Q: The target is a DUF1284 domain-containing protein from Clostridium innocuum: MDEITIKPHHFIDILKLYGAGIERFIPDVAMGHDFYKVANELIDHPTINVKLTVYGDDICRPCKKYNGRCVDELTSICGYTGKDAYNRTLDEKIIRLYNLTREKYTAVQLCSIILEKKEYIYTVWDKEEPALTQKRYALFVKGANKFLKEK

The starting nanobody, numbered sequentially, is: QVQLQESGGGLVQAGGSLRLSCAVSGSGFRVIAIDWYRQAPGKQRELVASLLLDGSTDYADSVKGRFTITRDNAKNTVYLQMNSLKPEDTAVYYCHAVAVPRGYSDDLGSYWGQGTQVTVSS

In silico complex, binder last:
Amino acid sequence: MDEITIKPHHFIDILKLYGAGIERFIPDVAMGHDFYKVANELIDHPTINVKLTVYGDDICRPCKKYNGRCVDELTSICGYTGKDAYNRTLDEKIIRLYNLTREKYTAVQLCSIILEKKEYIYTVWDKEEPALTQKRYALFVKGANKFLKEK
Amino acid sequence: QVQLQESGGGLVQAGGSLRLSCAVSGSGFRVIAIDWYRQAPGKQRELVASLLLDGSTDYADSVKGRFTITRDNAKNTVYLQMNSLKPEDTAVYYCHAVAVPRGYSDDLGSYWGQGTQVTVSS
């Protein structure tokens, strides 16, 4: 309808992919998650209400690797025992750095808040390869600007 | 997984031209950006040119107007045309791909080629 529940890092990454030129997202038949559905809804409906969570969101709940939490393995990043633990740290950083304390935002409002302080992307993803975080930054900025101007 | 193979490097005199190629192969992913980086001895690796999925390009200021990144989709190959070469362009040039697994997740894969040496003599 007119509300999605989404992890903060998923919101940023949808706009990153939009900035890369992906305008129609396709299903992941193998994993069964709803990334494509949530992403298309967000891009097509800039005034959609967004409820933030650091737990299971509308993307994760259908995923075959979801059991109340993500059980996917993440072995390349020091100090974390799985992808769920790492993603939780990202989402908690995003909420703290951008002061995201409201119950709901419109997609445009949330995009604008993050874009205003876009440099925090380097702080949130500070444990990944620098070239990768730089690309996330550049693609998010491009996607956020496109989203705000075309919607 | 993504595999990248650079070619086209070599020795060239200042003012000359070279074209680098990056052959992209692999399955189970969608490449969303192809970049060229370079690294001179004792220097940090720097972004030179970027080509996004939508065809848009971007360049470092130091190469703007001299370098052009293009793609041949039929050959799955990205090119870096380098004109008006200067000794300062001497470096190992790396092809870099950013890709997502099929189905578009929040994971980004970062993939590097082995590099190709470009040497510009004065």

A: All structures and binding effects here are computed; none is measured.

Q: What do I32N, R102K and D106I do? Binder I32 rests on target A20, R102 grazes target D28, and D106 hydrogen-bonds to target H9 and H10 and pairs with K83, near the like-charged D13.

A: This design is a poorer predicted binder, so the start remains the current lead. I106 reaches target L17, F35 and I77 but gives up the salt bridge. N32 only brushes target A20 and I22, and K102 has no stable partner. Lost packing around I22 may contribute.

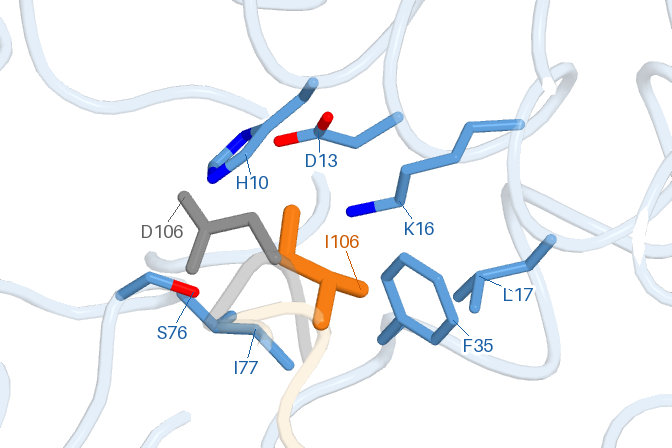
D106I near target H10, D13 and F35, with the old side chain gray, the new one orange and target residues blue. Dashes in these pictures mark polar contacts in a single prediction; the text counts only contacts that most of the models share.

Q: What about D54E and V98R? Binder D54 makes a backbone hydrogen bond to target A20 and a salt bridge to K142, while V98 lies against target L132 and K135.

A: The result is a far poorer predicted binder, with no reliable placement on the target. Arginine beside target K135 could bring crowding and repulsion, though the longer glutamate may also matter.

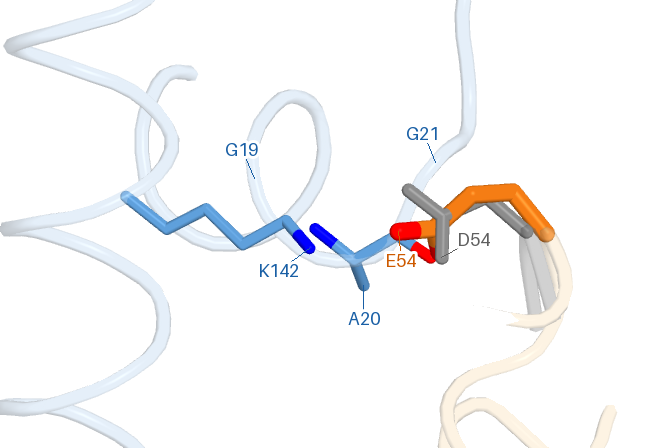
D54E laid onto the earlier pose, beside target A20, G21 and K142.

Q: And G103L, D106K and G109K? Binder G103 skims target I26 and H33, D106 engages target H9, H10 and K83, and G109 hardly meets target L132.

A: Predicted binding is about unchanged, and the current lead stays. L103 touches target I26, K106 lies against target H10 and D13, and K109 adds little. Even with the charge at 106 reversed, the design holds up, so that salt bridge seems replaceable.

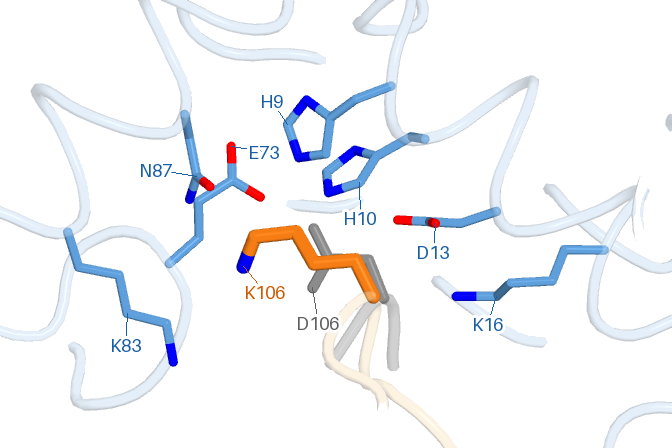
D106K among target H10, D13, K16 and K83.

Q: How do G103S, S105L and L108M fare? Binder G103 and S105 only graze the target around H33 and F35, while L108 contacts target K16 and L132.

A: They give a better predicted binder, which becomes the current lead. S103 hydrogen-bonds through backbone to target H33, L105 settles against target H10, H33, F35 and I59, and M108 also reaches target R136. Fuller nonpolar packing by CDR3 is a likely reason, though no substitution is isolated.

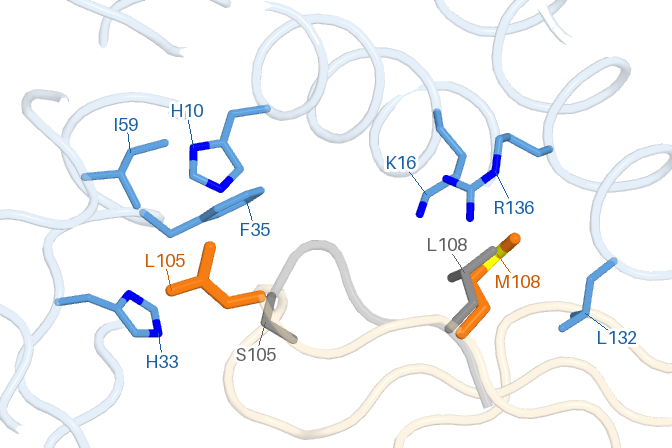
S105L and L108M with target H10, F35, L132 and R136.

Q: What follows from V98A, Y104R and S110G? Binder V98 touches target L132 and K135, Y104 sits against target L17, F25, I26 and F35, and S110 hydrogen-bonds to target E129.

A: This is a better predicted binder, and all three carry forward. The pose shifts: R104 forms a salt bridge with target D72, while A98 and G110 make only faint contact. Binder I32 now meets target L17 and L139, and R30 meets target I22. The smaller side chains may allow this reseating.

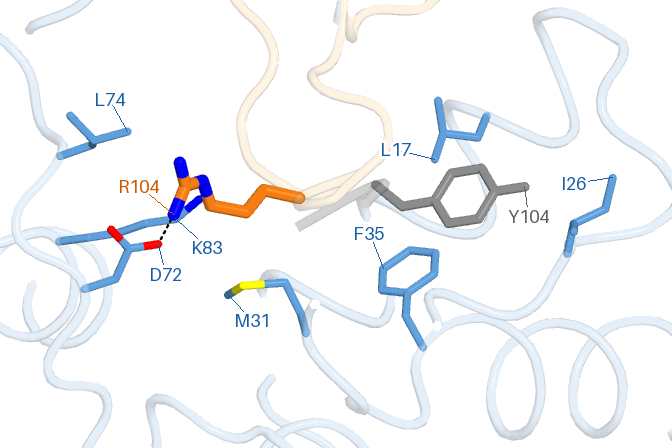
Y104R with target L17, I26, F35 and D72.

Q: What about R30Y, L52G and L53W? Binder R30 and L53 both touch target I22, and L52 lies against target L139 and K142.

A: Together they make a far poorer predicted binder. Y30 just brushes target I26, G52 has no lasting contact, and W53 moves to target A20 and G21. Binder S50 also loses its hydrogen bond to target K135. Stripping cover from I22 and L139 plausibly costs the most.

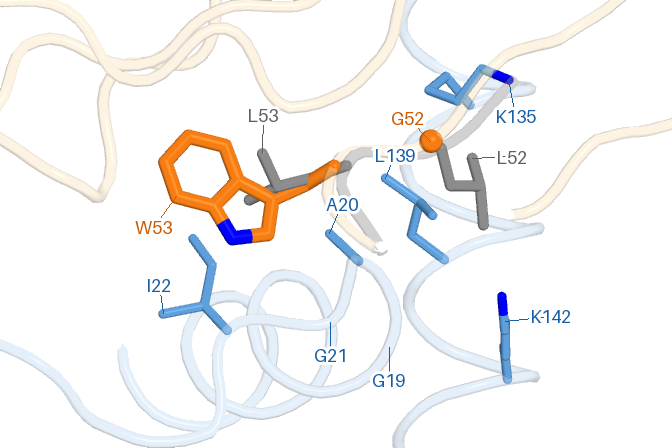
L53W and L52G near target A20, I22 and L139.

Q: And R30Y with L105F? Binder R30 rests on target I22, and L105 on target L17 and F35.

A: A far poorer predicted binder results. F105 keeps the leucine's partners, while Y30 leaves target I22. That loss or the ring's bulk at 105 could be responsible.

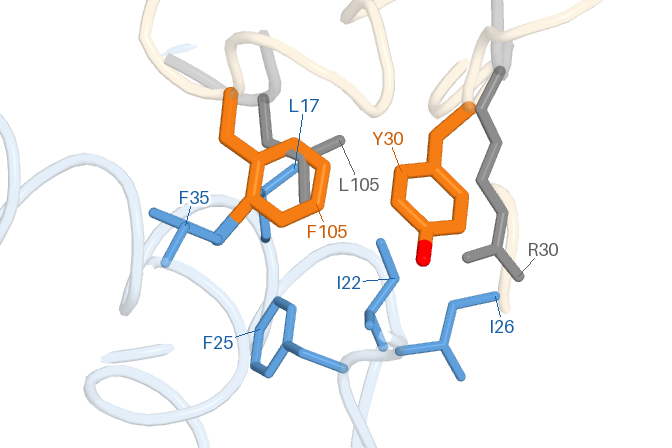
L105F and R30Y near target L17, I22 and F35.

Q: What do I32R, S56I and D106T do? Binder I32 contacts target L17 and L139, S56 hydrogen-bonds to target K142, and D106 engages target H10 and K83.

A: The design is a far poorer predicted binder, and its pose is uncertain. Placing a charge between target L17 and L139 is a likely cost, although the other substitutions remove polar bonds too.

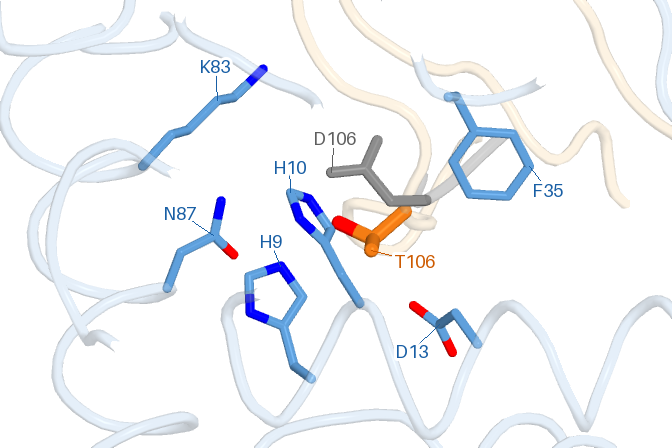
D106T near target H9, H10 and K83.

Q: What about L53Y, D54M and M108Q? Binder L53 touches target I22, D54 holds target A20, G21 and K142, and M108 spans target K16, L132 and R136.

A: This one is a far poorer predicted binder, without a dependable pose. Glutamine may be too polar for target L132, and the bulkier CDR2 residues may crowd the turn at target G21.

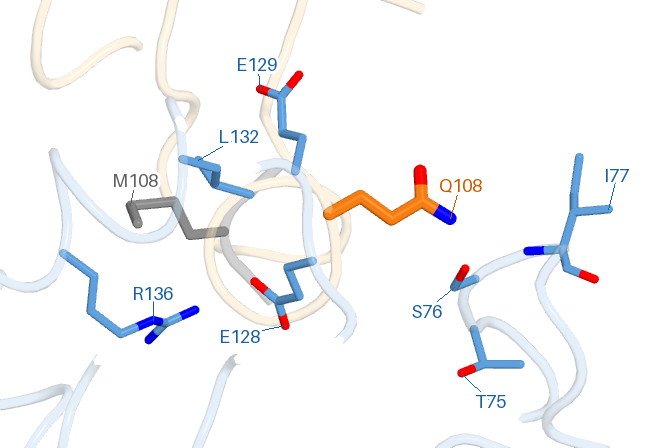
M108Q laid onto the earlier pose, near target E129, L132 and R136.

Q: How do A98G, R104M and L105F fare? Binder A98 skims target L132 and K135, R104 pairs with target D72, and L105 contacts target L17 and F35.

A: They yield a far poorer predicted binder in a shifted pose. G98 loses contact, M104 moves to target I59 and C60, and F105 to target H10. Binder I32 and A33 also let go of target L139 and K135, so the damage appears to spread beyond CDR3.

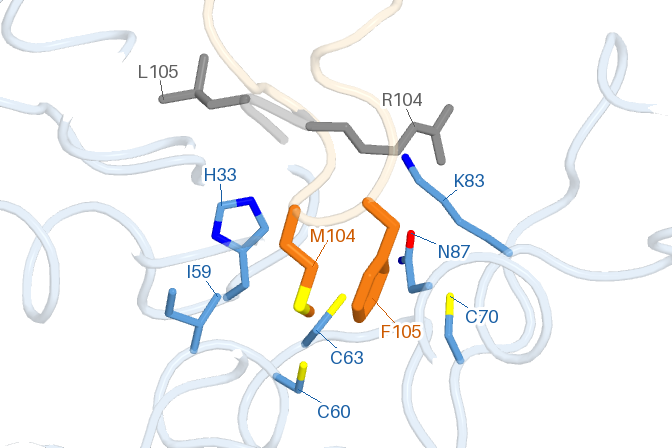
R104M and L105F near target H33, I59 and C60.

Q: And I32Y, D35S and R102K? Binder I32 sits against target L17 and L139, D35 forms a salt bridge with target K135, and R102 grazes target D28.

A: No trustworthy pose emerges for this far poorer predicted binder. Serine cannot balance the charge of target K135, and tyrosine may be too large at 32.

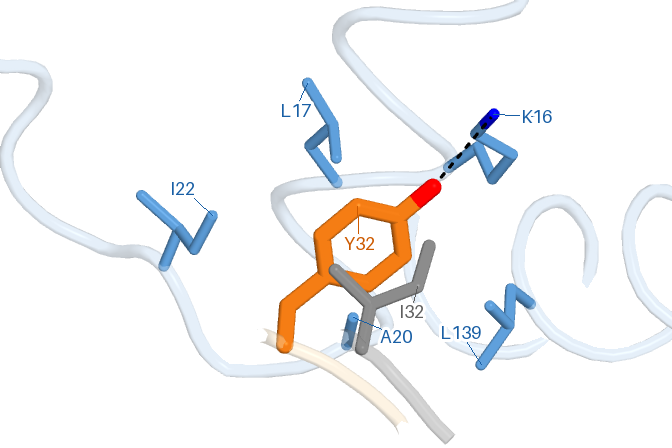
I32Y near target L17, A20 and L139.

Q: What follows from L53F, S103G and M108I? Binder L53 contacts target I22, S103 hydrogen-bonds to target H33, and M108 touches target K16, L132 and R136.

A: The outcome is a far poorer predicted binder. F53 moves to target G21, G103 loses the hydrogen bond, and I108 keeps only target L132. Binder D54 also loses its backbone bond to target A20. The ring may displace CDR2, and isoleucine probably lacks the reach needed at 108.

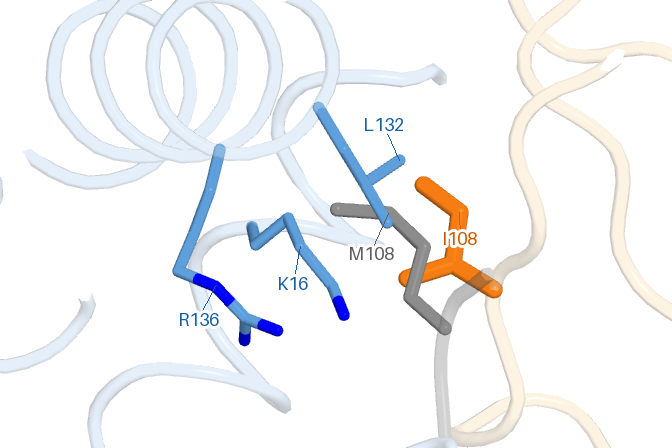
M108I with target K16, L132 and R136.

Q: What about L52Y, S103Y and G109K? Binder L52 lies on target L139 and K142, S103 bonds to target H33, and G109 hardly touches target L132.

A: It is a comparable predicted binder, so the current lead stands. Y52 keeps both partners and adds a hydrogen bond to target K135, while Y103 and K109 make little contact. The gain may offset lost bonds to target H33 and K142.

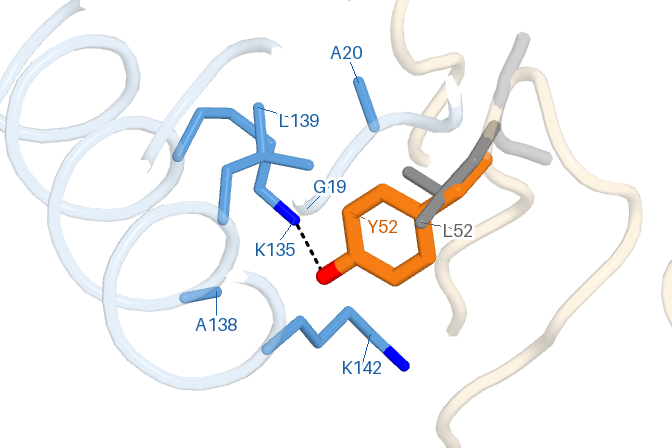
L52Y near target K135, L139 and K142.

Q: And D54G with S56A? Binder D54 and S56 both make polar bonds to target K142, and D54 also bonds through its backbone to target A20.

A: Predicted binding stays about level, and neither is kept. Both bonds to target K142 vanish, but G54 preserves the one to A20. The backbone fit seems to matter more here than the charge pair.

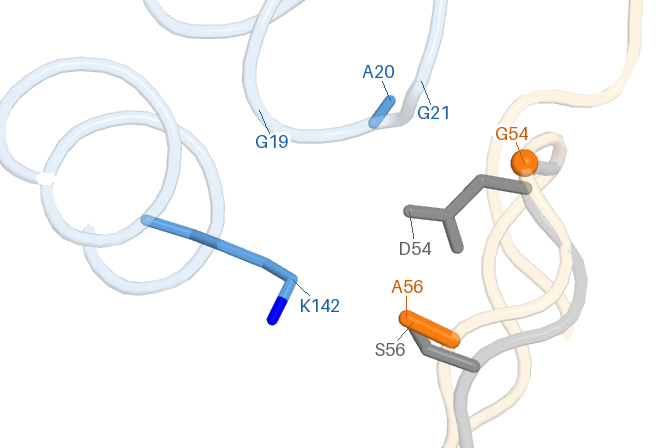
D54G and S56A beside target A20, G21 and K142.

Q: What do S103K and M108E do? Binder S103 bonds to target H33, and M108 contacts target K16, L132 and R136.

A: They produce a far poorer predicted binder with no convincing pose. Since 103 accepts leucine and tyrosine in other designs, suspicion falls on burying glutamate against target L132, though the lysine is not cleared.

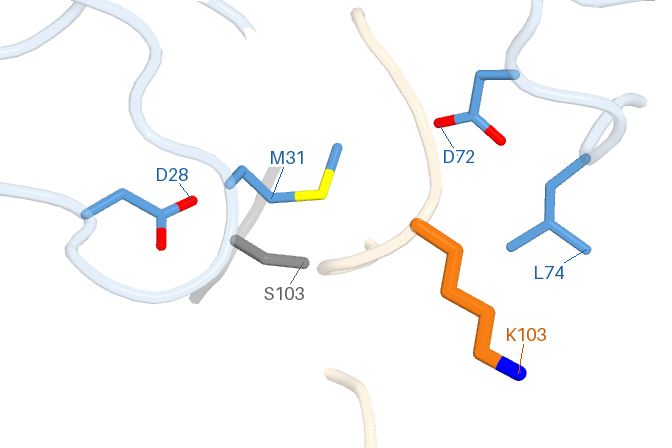
S103K laid onto the earlier pose, near target D28, M31 and D72.

Q: How about R30I and I32L? Binder R30 touches target I22, and I32 touches target L17 and L139.

A: The pair gives a better predicted binder and becomes the current lead. I30 stays on target I22, while L32 adds target A20 to its partners, and binder V100 meets target L17. Aliphatic side chains probably fit this nonpolar patch more snugly.

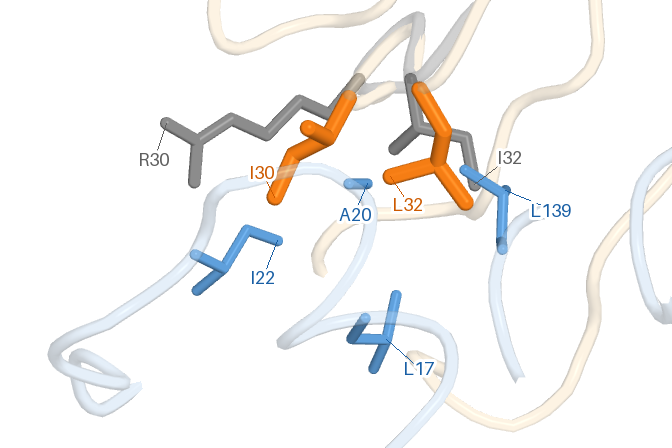
I32L and R30I with target L17, A20, I22 and L139.

Q: Which design is best overall?

A: That one, a far better predicted binder than the start, with a confidently modelled interface. It carries R30I, I32L, V98A, G103S, Y104R, S105L, L108M and S110G: QVQLQESGGGLVQAGGSLRLSCAVSGSGFIVLAIDWYRQAPGKQRELVASLLLDGSTDYADSVKGRFTITRDNAKNTVYLQMNSLKPEDTAVYYCHAAAVPRSRLDDMGGYWGQGTQVTVSS

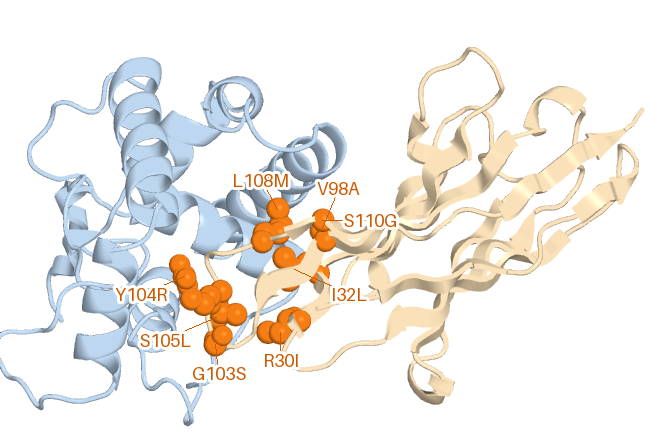
The final complex, with the target pale blue, the binder pale orange and side chains that differ from the start as orange spheres.

Q: What does this target want from a binder?

A: The predictions favor aliphatic residues at binder 30, 32 and 53 over target L17, A20, I22 and L139, leucine at 105 against target F25 and F35, and methionine at 108 across target K16, L132 and R136. Binder 52 can be leucine or tyrosine, and alanine suits 98. The best design also keeps binder D35 and S50 on target K135, D107 on target K83, W112 on target E129, and the backbone of 54 on target A20. Polar bonds to target K142 appear dispensable.

The predictions disfavor designs with aromatic rings at binder 30, 32, 53 or 105, polar side chains at 32 or 108, or long ones at 54 or 98. These substitutions all come in combinations, so their individual costs remain inferences.